The target is an ANTAR domain-containing protein from an Actinomycetota bacterium.

Target sequence: MSSLRNWAKDRLGEQEDLLRSVERAIARLAELDDERSQVVETVGACVVRLGELGLDEHQVAAFVGVELGALRAGRSKPSSPGPSRRASAAPVNGEVLS

Starting minibinder sequence: SEEAEREARSAKSALISALQSGDQEKIRRAAENAERVAEKYKDSEDYEVRYSVRDMNLLLAVAKLLLPMMNN

Here is the predicted structure of the unmutated complex.
Amino acid sequence: MSSLRNWAKDRLGEQEDLLRSVERAIARLAELDDERSQVVETVGACVVRLGELGLDEHQVAAFVGVELGALRAGRSKPSSPGPSRRASAAPVNGEVLS
Amino acid sequence: SEEAEREARSAKSALISALQSGDQEKIRRAAENAERVAEKYKDSEDYEVRYSVRDMNLLLAVAKLLLPMMNN
């Protein structure tokens, strides 16, 4: 009885640790996405400023080594936050986890 | 490696903030620090540190173009 109970507690602890690890990984991916968006937005604003100061987008791309498309995308999208970026619910996996 | 991650993220964040402010001195100081930190950790095996260093290098390239044009 106590051996079985101890085994069950160990298994629940292992499952809890795994779930916690997965939760941390998901949160970190979201943080990295946010950090990347900040960088792209900042670079885009700088490209606009450089254009106002007389440097053309091609010169910037060549010096920075950034794809022209990536620079234009960051500049052409206003700084509006995306819809539902801060969705409060976990992804759809609440009931799917077996 | 958490200290390295914090240092790299802090340098990156300071450079982003400086670039957004448009203040030449803030940009110069943040870029000098970011360049030092990026060099310090250029060979890091920590993915999160390498990610921050990569972002700092992109921001540094833009800062180096901006700085001489802002002054005059």

All structures and binding effects here are computed, and only experiments could confirm them.

## Trial 1

Problem: What does Leu59Phe, in the binder's third helix, do?

Solution: It is predicted to destabilize the complex greatly. Leu59 rests against target Val39 and Thr42, while the variant cannot be placed reliably. This spot may need leucine's particular shape.

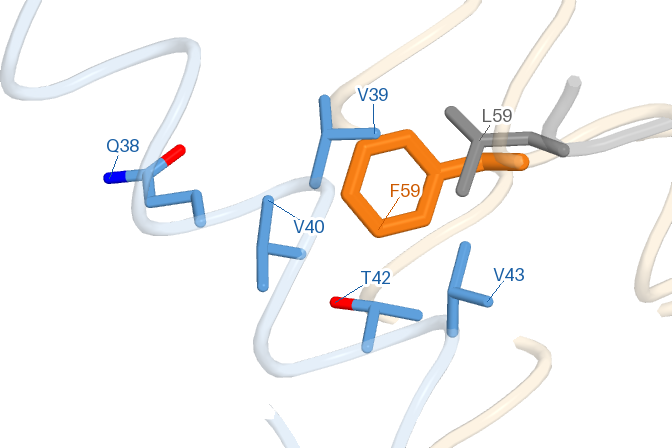
Leu59Phe, with the old side chain gray, the new one orange, and target residues including Val39 and Thr42 blue. The close-ups each come from a single predicted structure, whose polar contacts are dashed; a bond that most other predictions lack is treated as absent in the text.

## Trial 2

Problem: How does the binder fare with Arg9Tyr and Ile16Asn in helix 1, plus Leu59Thr and Leu66Ala in helix 3?

Solution: Computed binding drops sharply, leaving no dependable structure. Binder Arg9 originally pairs with target Glu35, Ile16 grazes target Val39, and Leu66 meets target Arg49 and Leu50. Shrinking both leucines plausibly costs hydrophobic contact, though no mutation is isolated.

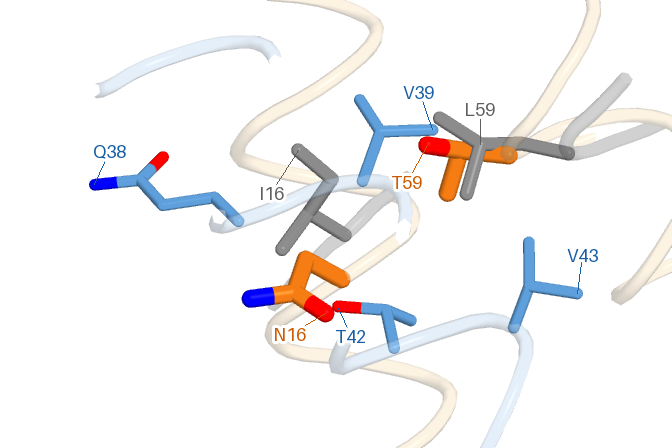
Leu59Thr and Ile16Asn near target Gln38, Val39 and Thr42.

## Trial 3

Problem: What follows from Leu58Gln in helix 3?

Solution: It is expected to hurt badly. Binder Leu58 lies against target Val43 and Val66, which offer a polar amide no side-chain hydrogen bonds. That may be why the variant finds no convincing fit.

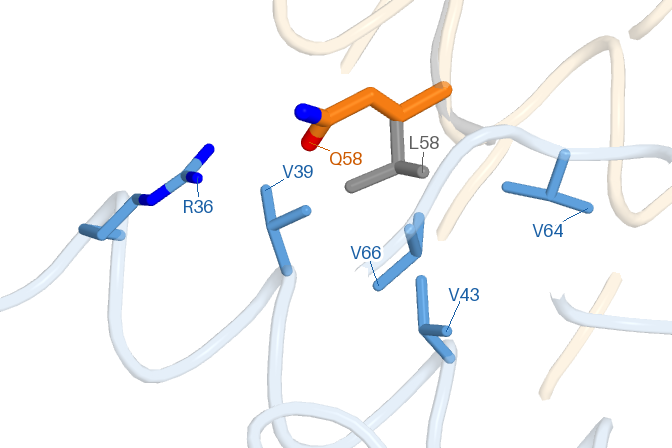
Leu58Gln near target Val43 and Val66.

## Trial 4

Problem: How do Arg9Leu, Leu19Gln, Glu48Asp and Leu66Phe work together?

Solution: They come out far behind in the prediction, with placement uncertain. Binder Leu19 normally covers target Thr42 and Cys46, and Glu48 pairs with target Arg28. Added polarity, a shorter acid or crowding at binder position 66 could each contribute.

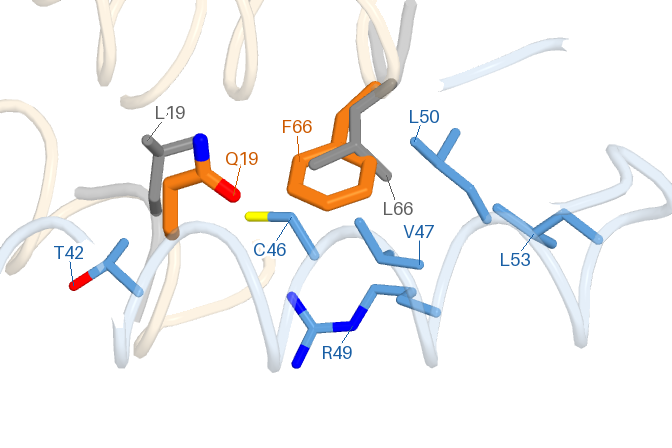
Leu66Phe and Leu19Gln near target Cys46, Arg49 and Leu50.

## Trial 5

Problem: What about Leu59Ile, which swaps one isomer for another?

Solution: The design is much less likely to bind, by the model, and its position is unresolved. Isoleucine stays hydrophobic but branches nearer the backbone, suggesting that target Val39 and Thr42 select for shape.

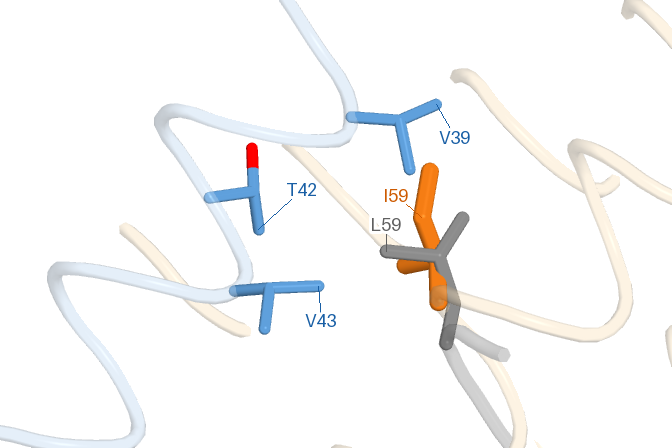
Leu59Ile near target Val39, Thr42 and Val43.

## Trial 6

Problem: Where do Leu19Glu, Gln20Leu, Asp55Thr and Leu65Phe lead?

Solution: Computed binding falls steeply, and no trustworthy arrangement emerges. In the running best, Gln20 hydrogen-bonds to target Thr42, Asp55 forms a salt bridge with target Arg36, and Leu65 nestles among target Leu50, Val60 and Phe63. Losing polar bonds, adding bulk or burying charge at binder position 19 might be responsible.

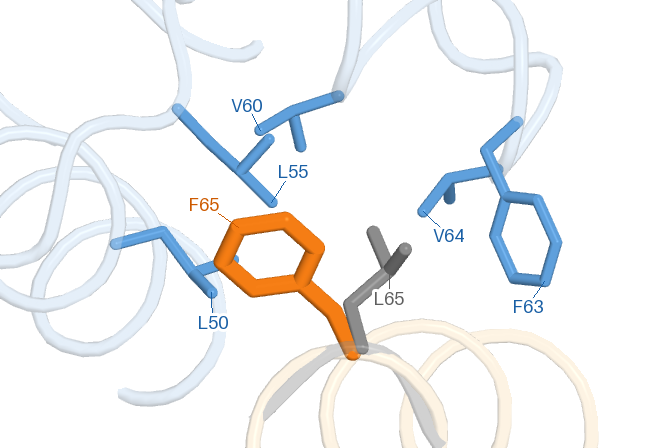
Leu65Phe near target Leu50, Val60 and Phe63.

## Trial 7

Problem: What happens with Ile16Val, Tyr47Trp, Glu48Ser and Leu59Val?

Solution: The set is predicted to destabilize the complex strongly, leaving its contacts unknown. Serine cannot keep the salt bridge to target Arg28, and valine branches early, like isoleucine. Leu59Val is therefore a suspect, but the effects cannot be separated.

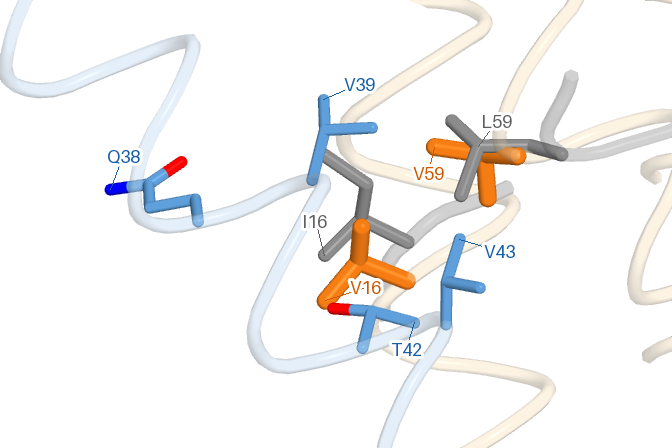
Leu59Val and Ile16Val near target Val39 and Thr42.

## Trial 8

Problem: How does Tyr51His, in helix 3, compare?

Solution: Computed binding is about unchanged, so the starting design remains the running best. Histidine keeps tyrosine's packing against target Leu32 but loses the hydrogen bond to its backbone, which suggests that bond is dispensable.

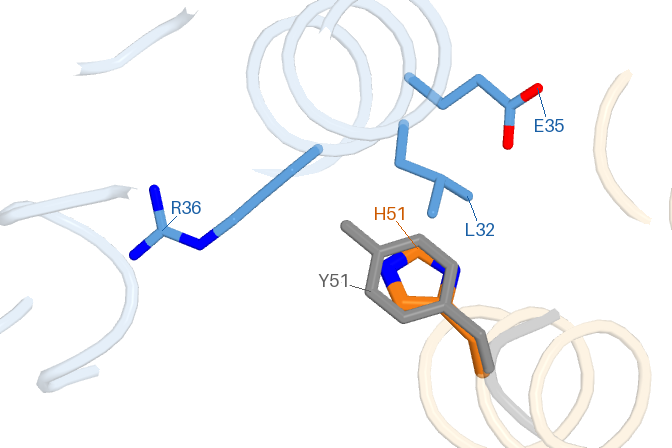
Tyr51His near target Leu32, Glu35 and Arg36.

## Trial 9

Problem: What does Val62Ile do in helix 3?

Solution: It comes out ahead in the prediction and becomes the running best. Both side chains touch target Val43 and Cys46, and isoleucine's extra carbon may fill the space more snugly. Binder Leu66 meanwhile loses contact with target Arg49.

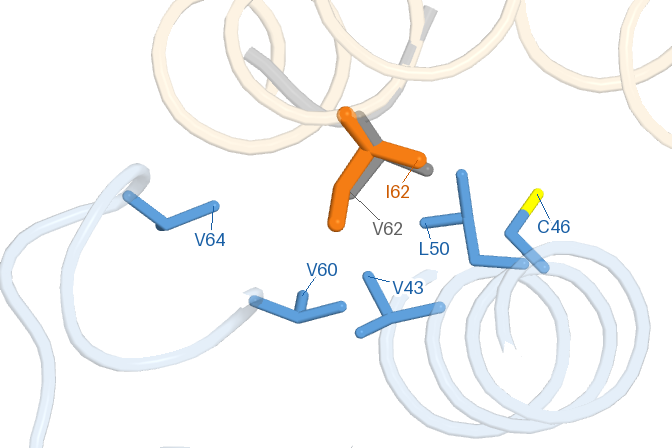
Val62Ile near target Val43 and Cys46.

## Trial 10

Problem: With Ile62 carried forward, what do Tyr51Leu, Asp55Ile, Ala61Gly and Met70Lys do?

Solution: They finish roughly level in the prediction and are not kept. Binder Ile55 retains contact with target Val39 and adds target Glu35, but Leu51 and Gly61 only brush target Leu32 and Val64, respectively. Binder Lys70 has no steady partner. Gains and losses may cancel.

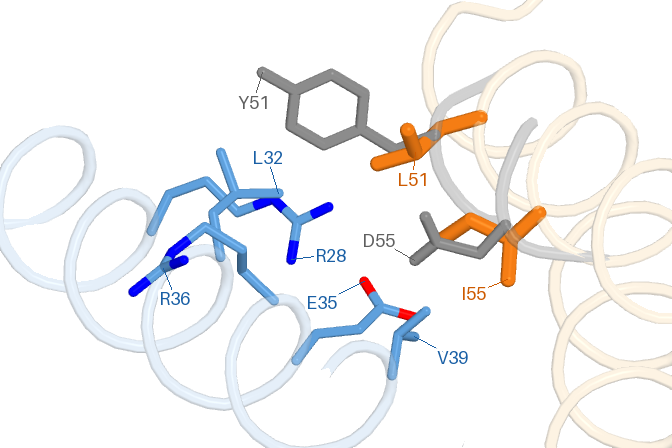
Asp55Ile and Tyr51Leu near target Leu32, Glu35 and Val39.

## Trial 11

Problem: What comes of Arg9Tyr, Tyr51Asn, Arg54Asn and Ala61Trp?

Solution: They are expected to hurt severely, and yield no credible complex. Binder Ala61 sits against target Val64, where tryptophan may not fit. Losing the binder's ring beside target Leu32 or its salt bridge to target Glu35 could also matter.

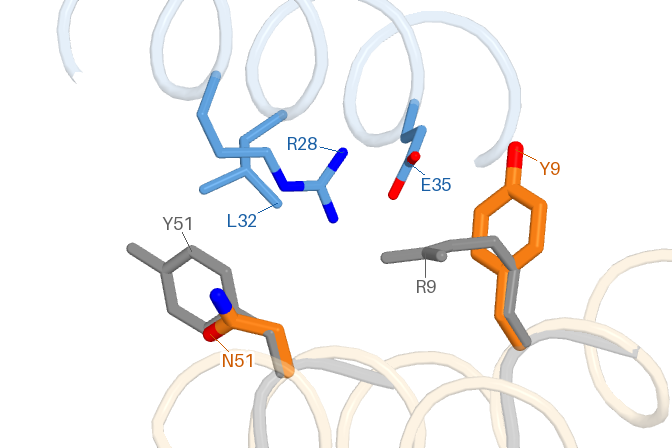
Arg9Tyr and Tyr51Asn near target Arg28, Leu32 and Glu35.

## Trial 12

Problem: How does the binder respond to Arg9Leu, Leu19Trp, Asp55Glu and Met69Arg?

Solution: It is far less likely to bind, by the model, and has no settled placement. Binder Met69 contacts target Leu53 and Leu55, unpromising neighbors for a charge. Tryptophan might also crowd target Thr42 and Cys46.

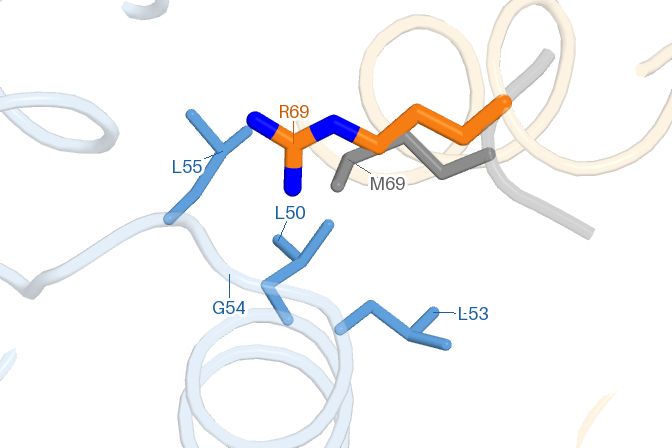
Met69Arg near target Leu50, Leu53 and Leu55.

## Trial 13

Problem: What if the binder takes Glu35Leu in helix 2, with Ser52Asp, Met56Leu and Met69Lys in helix 3?

Solution: Computed binding goes down. Binder Lys69 gives up methionine's contacts with target Leu53 and Leu55, while Asp52 brings negative charge near target Glu35. Either could explain the decline; the other mutated positions make no lasting target contact.

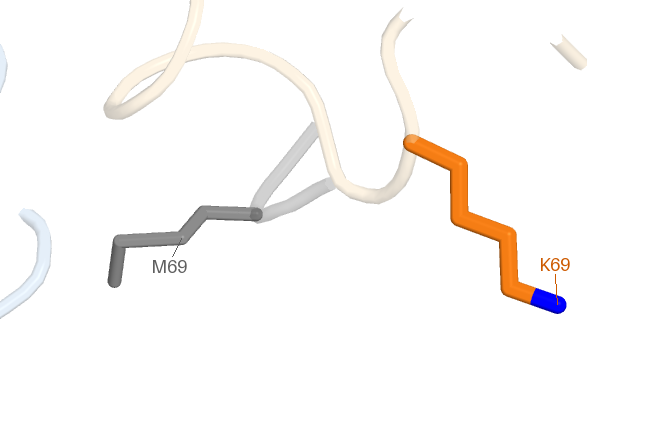
Met69Lys, with no target residue close enough to draw.

## Trial 14

Problem: What is the effect of Arg9Leu, Ser52Asn, Arg54Asp and Pro68Ala?

Solution: They are predicted to stabilize the complex greatly, and all enter the running best. Binder Arg54 sits near the like charge of target Arg36, whereas Asp54 forms a salt bridge with target Lys77 and a backbone hydrogen bond with target Ser76. Binder Leu58 gains contacts with Gly74 and Arg75 in that target loop.

Binder Leu9 sheds both a possible repulsion from target Arg28 and the salt bridge to target Glu35, which binder Asn52 just grazes. Binder Ala68 has no steady target contact but may regularize helix 3. No single mutation can claim the credit.

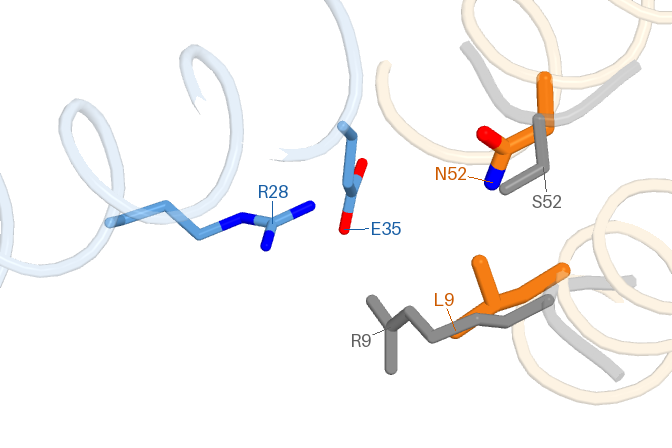
Arg9Leu and Ser52Asn near target Arg28 and Glu35.

## Trial 15

Problem: On this background, what do Gln20Val, Asp54Ala, Leu58Phe and Leu66Lys bring?

Solution: They land far behind in the prediction, without a reliable structure. Alanine cannot pair with target Lys77, nor can valine's side chain hydrogen-bond to target Thr42. Lysine may be repelled by target Arg49, and phenylalanine may crowd the target loop.

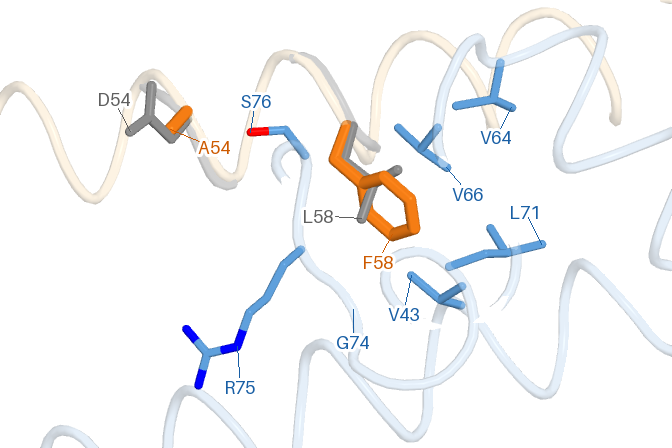
Leu58Phe and Asp54Ala near target Val43, Arg75 and Ser76.

## Trial 16

Problem: How do Ile16Lys, Asn52Leu, Leu58Phe and Ile62Leu fare?

Solution: Computed binding plunges, and the new contacts are uncertain. Binder Leu58 and Ile62 both touch target Val43, so reshaping them may spoil a close fit. Leu58Phe recurs from the previous trial but is not tested alone.

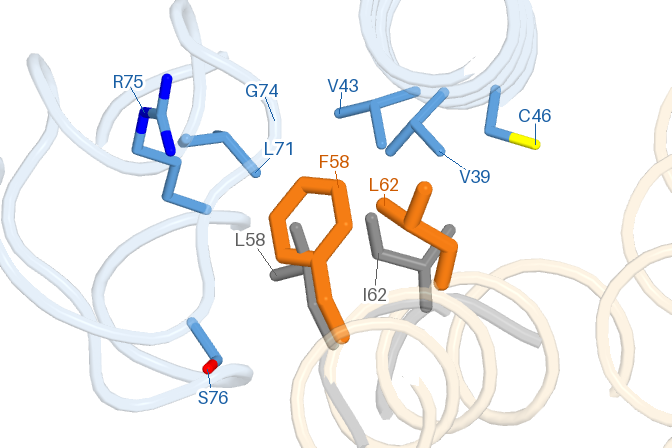
Leu58Phe and Ile62Leu near target Val43, Cys46 and Gly74.

## Trial 17

Problem: What does Gln20Asp do in helix 1?

Solution: It is expected to make little difference and is not kept. Aspartate preserves the hydrogen bond to target Thr42 without glutamine's packing there, so that packing seems to add little.

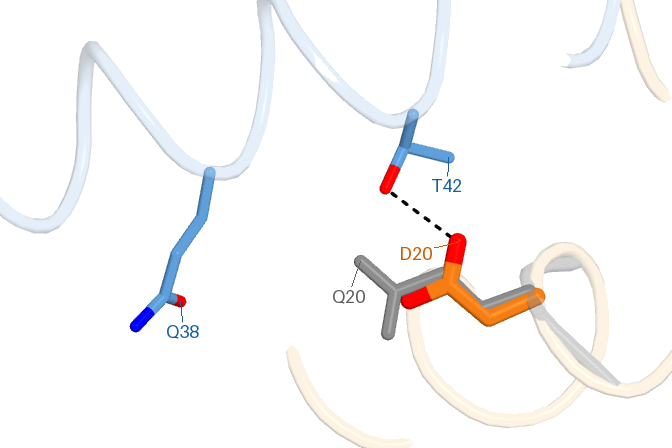
Gln20Asp near target Gln38 and Thr42.

## Trial 18

Problem: How does Leu65Ile, late in helix 3, turn out?

Solution: Computed binding holds about steady, and Leu65 stays. Isoleucine still meets target Leu50 and Phe63 but loses target Leu55 and Val60. Binder Asp54's salt bridge to target Lys77 also goes, perhaps offset by binder Arg50 no longer sitting near that lysine.

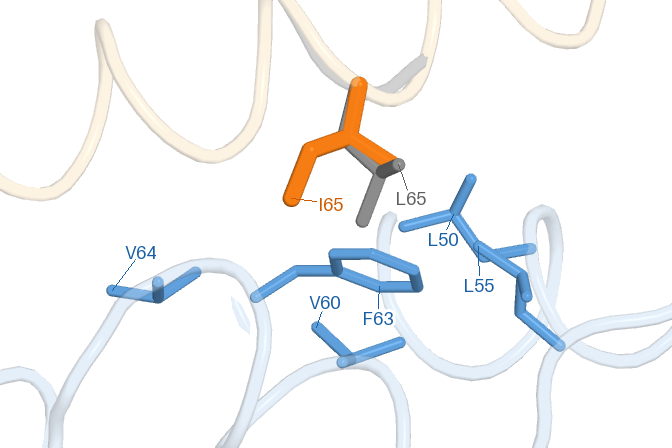
Leu65Ile near target Leu50, Val60 and Phe63.

## Trial 19

Problem: What results from Leu19Lys, Glu48Asn, Tyr51Trp and Ile62Pro?

Solution: The combination is expected to hurt greatly, and the model cannot position it with confidence. Proline may kink helix 3 where it meets target Val43 and Cys46. Lysine puts charge into a packed site, and asparagine forfeits the salt bridge to target Arg28.

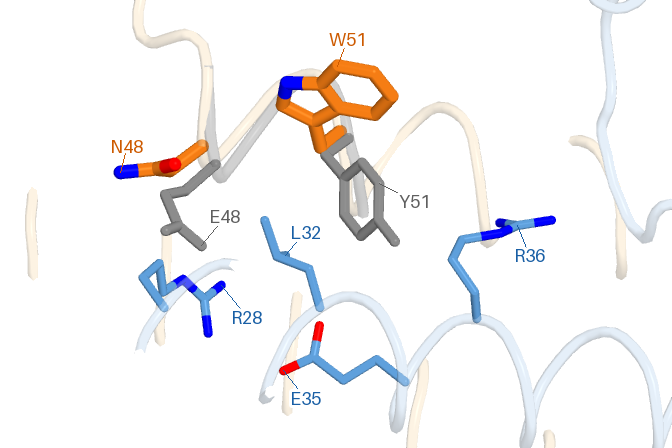
Tyr51Trp and Glu48Asn near target Arg28 and Leu32.

## What the predictions favor

The overall best carries Arg9Leu, Ser52Asn, Arg54Asp, Val62Ile and Pro68Ala, and comes out far ahead of the start in the prediction.

Final sequence: SEEAEREALSAKSALISALQSGDQEKIRRAAENAERVAEKYKDSEDYEVRYNVDDMNLLLAIAKLLLAMMNN

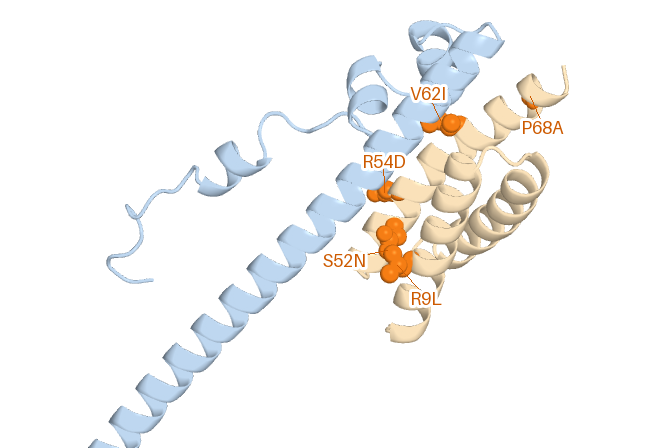
The final complex, with the target pale blue, the binder pale orange, and side chains differing from the start as orange spheres.

The predictions favor a hydrophobic stripe of binder Leu58, Leu59, Ala61, Ile62, Leu65, Leu66 and Met69, supported by Leu19, facing the target surface around Val43, Cys46, Leu50 and Phe63. Leucine is preferred at binder position 59, although its sparse final contacts do not explain why.

Around this stripe, they favor complementary charges: binder Lys12, Glu48, Asp54 and Asp55 face target Glu35, Arg28, Lys77 and Arg36, respectively. The binder tolerates Asp20, His51 or Ile65. The predictions argue against glutamine at binder position 58 and phenylalanine or isoleucine at 59. Less certainly, since the evidence comes from combined mutations, they disfavor charges at binder positions 19, 66 and 69, bulk at 58 and 61, and proline within helix 3.